The target was a HEAT repeat domain-containing protein from an unclassified Streptomyces.

Target sequence: MSVRPSDDLAAAFARLGGEEDGQVWSDLWDDLCHQESVYDDSFPALPYLAAIATGRSPGEPQEAVLMAGLIASAADDDRRTRYAEEIAVFAVAEQVEESYR

Starting minibinder sequence: MSRFIRELKEIGKALAEDAKDDAKLLREWKEELKNDPNPSEEEVELYREFKRTLARIALIQFRIFLLAWELEAA

This is the structural model for those sequences.
């Protein structure tokens, strides 16, 4: 049926760092932030986005920060509790905002 | 307190509503600059200011979300 989102996320984020990053980000935005059912599947992306935002992984930091902000803002109370660890990973990373300039 | 928390969430959501479109505009602008053999200094600086402004807004919205979460848990 469907592949687990975390397996797809690792592969999707591994595409970053090449000449086609614009298309990779467009695909990520469409997959993670467009569908109503994406809310649960999108929160595991937050650690990957934190790595990009802090320069530990390839990718444009502004894309990562914008996407993480939207994902977090879409959380209801149940999802915030369920994915608190993933949210906390990004919260620590955002404290180094100057590093991605 | 609960009204205040709800208002913080509303502000955070409002700031986040444009994130996807802003990211797309950023990518489109970057592509235009990449394809320009002689971009003006003014346009390059405006692009940099746009990137910087979007990053600041996104971090502020994230901090508003985190604050609401902390107040809710207290």

All structures and effects on binding were computed predictions, and none was measured.

Introduced into the starting design, K51R/L66M was predicted to boost binding. Both sites lay on the binder's second helix. R51 still lay against target Q62 but lacked the lysine's salt bridge to target E60. M66 kept the contact with target A91 and also reached target I87, so a longer, flexible hydrophobic side chain may have suited this patch. This variant became the working design.

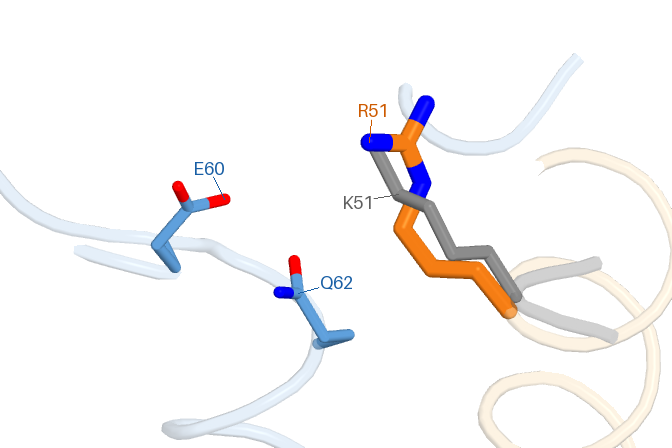
K51R beside target E60 and Q62, with the old side chain in gray, the new one in orange and target residues in blue. In every panel, a dashed line is a polar contact in that particular model; the discussion ignores those that don't recur across predictions.

With R56K/F65H, the modelled complex stayed about as stable as before. Binder R56 had only grazed target E97, and K56 made no lasting contact. H65 rested on target S73 as the phenylalanine had, suggesting that a polar ring was tolerated beside this serine. The mutations were not kept.

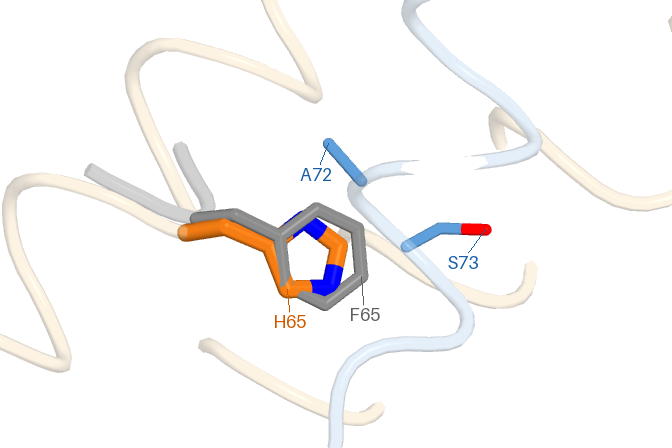
F65H with target A72 and S73.

The F62V/F65I variant was predicted to bind more strongly than the working design. V62 gave up target A72 but kept F90 and A91, while I65 remained on target S73. Binder L59 gained target F90 and A93, and binder R63 formed a hydrogen bond to the backbone of target A91. Replacing the rings with smaller branched side chains may have let the second helix sit closer. Both mutations were carried forward.

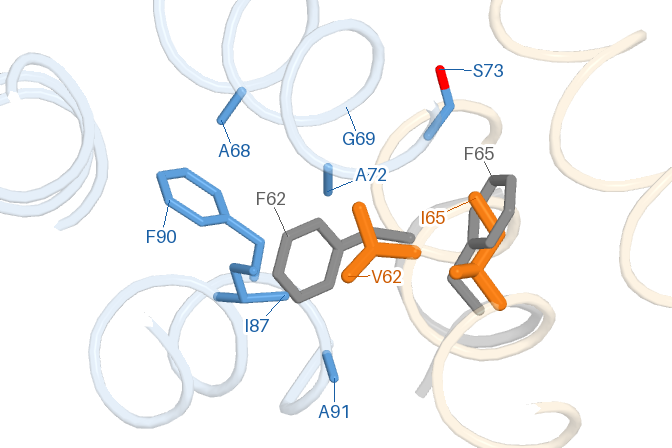
F62V/F65I with target A68, G69, A72, S73, I87, F90 and A91.

Swapped into the working design, R56L/A73N did not appreciably alter predicted binding. L56 only brushed target E97, and N73, like the alanine, hardly reached target R80. Both positions appeared peripheral, and the working design was unchanged.

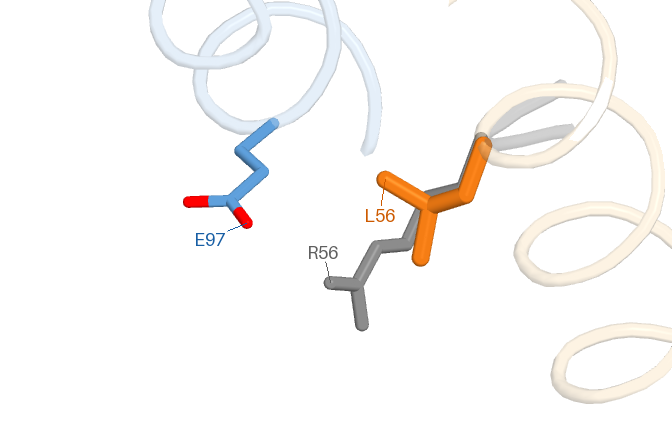
R56L near target E97.

Owing to W69H/A73K, the modelled complex weakened. Binder W69 had spanned target A75, R80 and I87, whereas the smaller histidine met only R80 and K73 made no stable contact. Binder Q61 also lost its backbone hydrogen bond and packing at target G69. The broad indole surface probably helped hold this end of the helix, although K73 may have contributed to the loss. The variant was discarded.

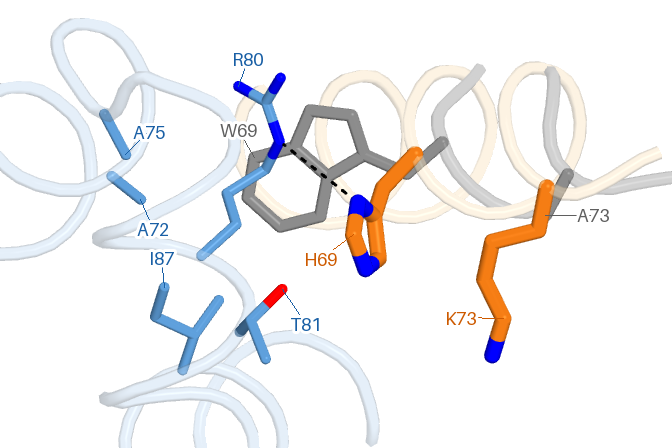
W69H/A73K with target A72, A75, R80, T81 and I87.

R27F/I65W appeared, in the prediction, to bind far less strongly than the working design, and it could not be placed reliably on the target. On the binder's first helix, R27 had lain against target G22 and W25 and formed a salt bridge with E63, which phenylalanine could not reproduce. Tryptophan may also have been too bulky beside target S73. Neither mutation was kept.

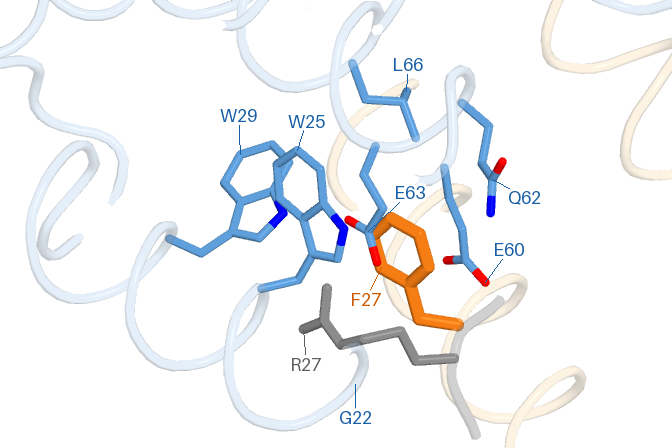
R27F, laid onto the earlier design's pose, with target G22, W25, W29, E60, Q62, E63 and L66.

Placed in the working design, R27T/L59D was predicted to impair binding severely, and its binding geometry was also uncertain. Threonine lacked the reach and charge to pair with target E63. Aspartate put a charge where binder L59 had met the nonpolar target residues V65, F90 and A93. Either change could have explained the result, and the pair was dropped.

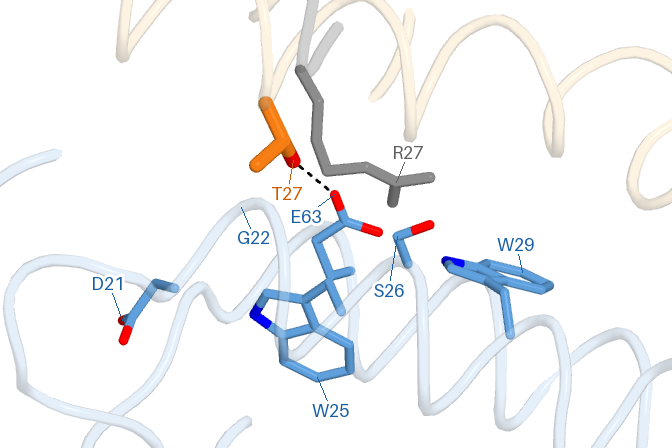
R27T with target D21, G22, W25, S26, W29 and E63.

With A58L/I65L, the computed complex weakened sharply. Binder A58 had fitted against target V65 and L66, but L58 retained only L66, and binder Q61 no longer packed against target G69. Since L65 still met target S73, crowding at position 58 was the more plausible cause. The working design was retained.

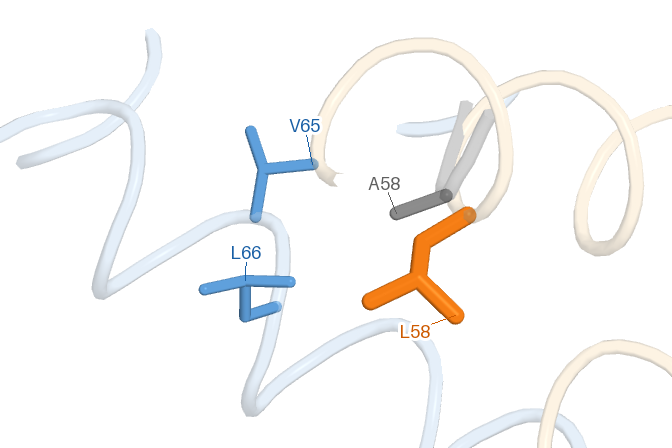
A58L with target V65 and L66.

The A16L/K20R variant was expected to bind less strongly than the working design. L16 traded target L70 for G69 and S73, and binder Q61 lost its hold on target G69, possibly displaced by the leucine. R20 preserved the packing on target W29 and the salt bridge to D30, adding hydrogen bonds to the backbone of target W29 and C33. Despite those additions, the variant was rejected.

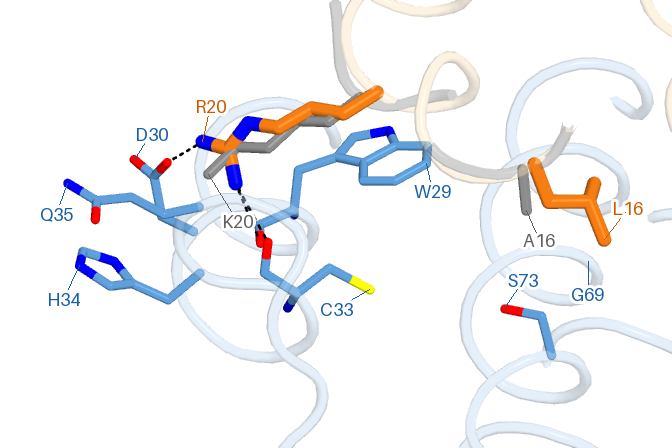
A16L/K20R with target W29, D30, C33, H34, Q35, G69 and S73.

Introducing K13I/D21K reduced predicted binding. Binder position 13 only skimmed target S73 before and after, and position 21 had no persistent partner. On the other helix, binder V62 and R63 lost packing against target F90 and A91, respectively, but the contacts did not show why. The mutations were not carried forward.

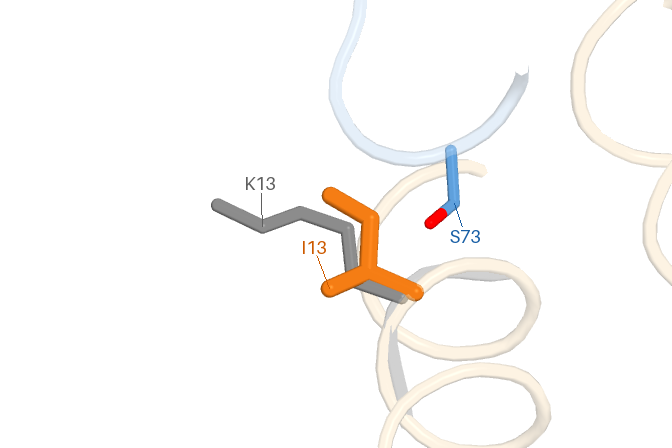
K13I near target S73.

Owing to A23D/K30Y, the modelled complex became much weaker. Binder A23 had rested on target W29, whereas D23 met target L66 and brought its negative charge close to target E63. Y30 lost the lysine's salt bridge to target E60 and found no replacement. Both changes probably worsened the charge match with this acidic region, and both were discarded.

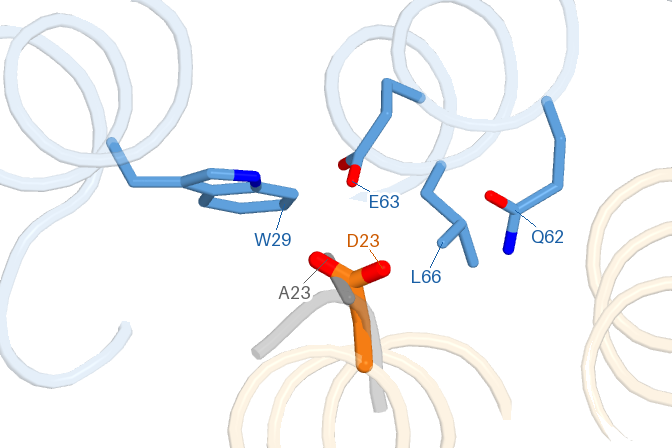
A23D with target W29, Q62, E63 and L66.

L54Q/R63W was predicted to bind much less strongly than the working design. Binder position 54 remained marginal, shifting from target L66 toward Q62. W63 kept the arginine's packing and backbone hydrogen bond at target A91, although binder L59 lost target F90. These small differences did not account for so large an effect. The variant was set aside.

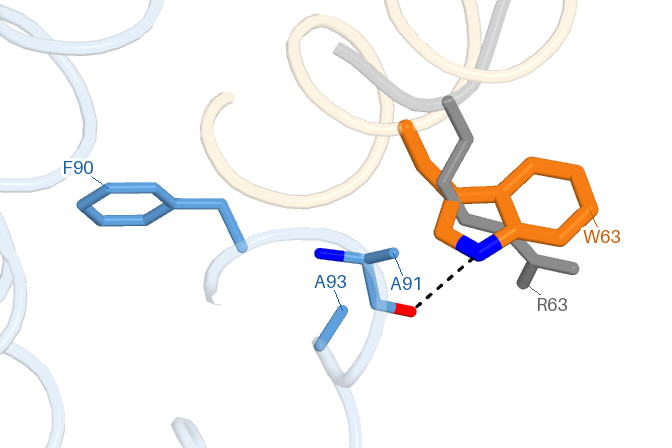
R63W with target F90, A91 and A93.

Swapped into the working design, K20W/A73W greatly impaired predicted binding, and the binder shifted on the target. W20 abandoned target W29 and the D30 salt bridge for C33, E36, V38 and L70, while W73 made no consistent contact. Binder A16 and A19 lost target L70 and L66, respectively, suggesting that the bulky ring at position 20 had dislodged the first helix. Neither mutation was retained.

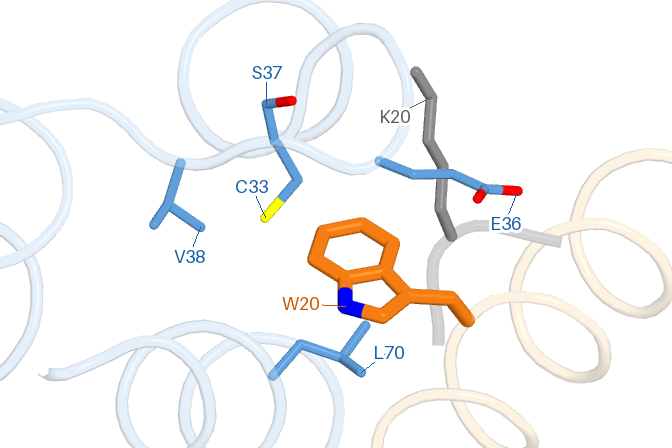
K20W, with the old binder laid onto the new pose, beside target C33, E36, S37, V38 and L70.

With E17F/R56Y, the computed complex weakened substantially. F17 lay against target E36, which the glutamate had scarcely reached, and Y56 only grazed target E97. No contact was lost, so the interface offered no clear explanation. The working design stayed as it was.

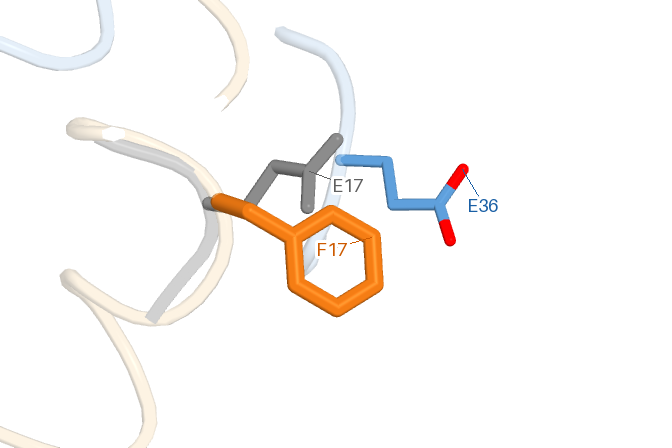
E17F beside target E36.

The R51Y/L59M variant was expected to bind far less strongly than the working design. Y51 stayed on target Q62 but removed a positive charge near the target's acidic surface. M59 kept target A93 and exchanged V65 and F90 for A91 and V92. The lost charge or a poorer fit of the unbranched methionine may have been responsible, and the pair was rejected.

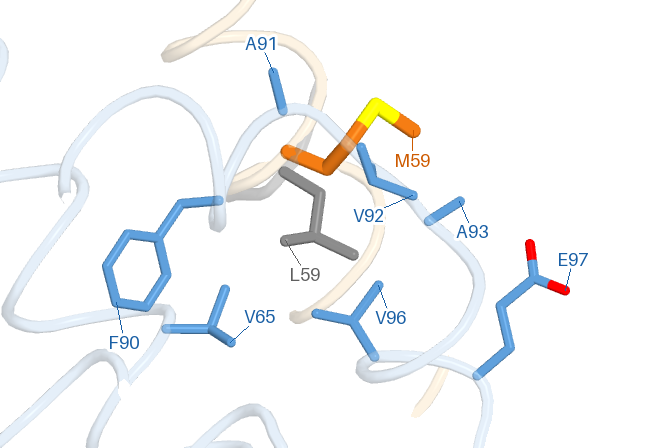
L59M with target V65, F90, A91, V92, A93, V96 and E97.

Introduced into the working design, A55L/L59I was predicted to boost binding. Binder A55 had hardly reached target V65, whereas L55 packed against target P61, Q62, V65 and E97, apparently filling unused space. I59 left target V65 and F90 and lay against A91, A93 and E94. The binder shifted, moving the hydrogen bond from its Q61 to the backbone of target V65 and adding one from its K34 to the backbone of target E19. Binder K20 lost its salt bridge to target D30, and binder A23 left target W29. Both mutations were kept.

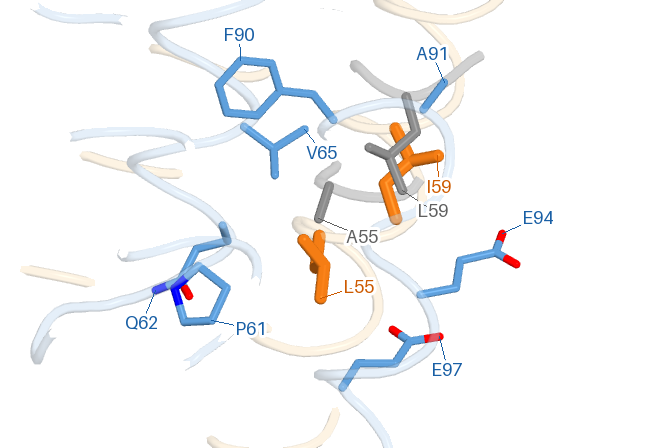
A55L/L59I with target P61, Q62, V65, F90, A91, E94 and E97.

This last variant was the best design overall, carrying K51R/A55L/L59I/F62V/F65I/L66M. Its interface was modelled with confidence, and it was predicted to bind far better than the starting design.

Final sequence: MSRFIRELKEIGKALAEDAKDDAKLLREWKEELKNDPNPSEEEVELYREFRRTLLRIAIIQVRIIMLAWELEAA

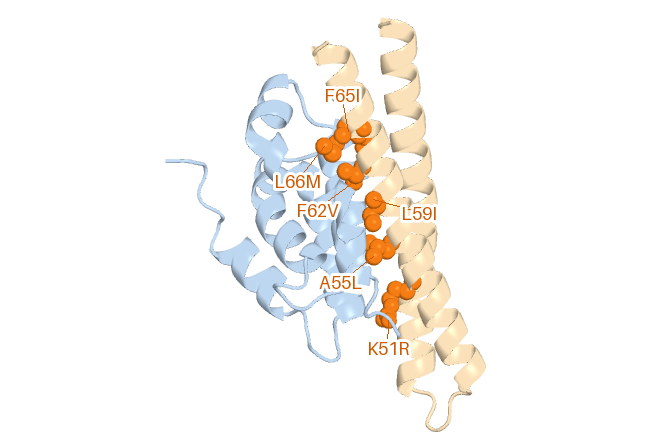
The final complex, with the target in pale blue, the binder in pale orange and the side chains that differ from the start as orange spheres.

Because mutations were made in pairs, preferences at single positions remained inferences. The predictions favored a hydrophobic face on the binder's second helix: leucine at 55 against target P61 and V65, compact branched residues at 59 and 62 against target F90, A91 and A93, isoleucine at 65 on target S73, and methionine at 66 and tryptophan at 69 around target I87. They favored alanine at binder positions 16 and 58, facing target L70 and V65/L66. Around this core, the favored design placed R27, K30 and R63 opposite target E63, E60 and E94, R51 on target Q62, K20 on target W29 and E72 opposite target R80. The predictions disfavored variants that enlarged the closely fitted alanines, shrank W69, put aspartate at 23 or 59, or replaced those basic residues with aromatic rings.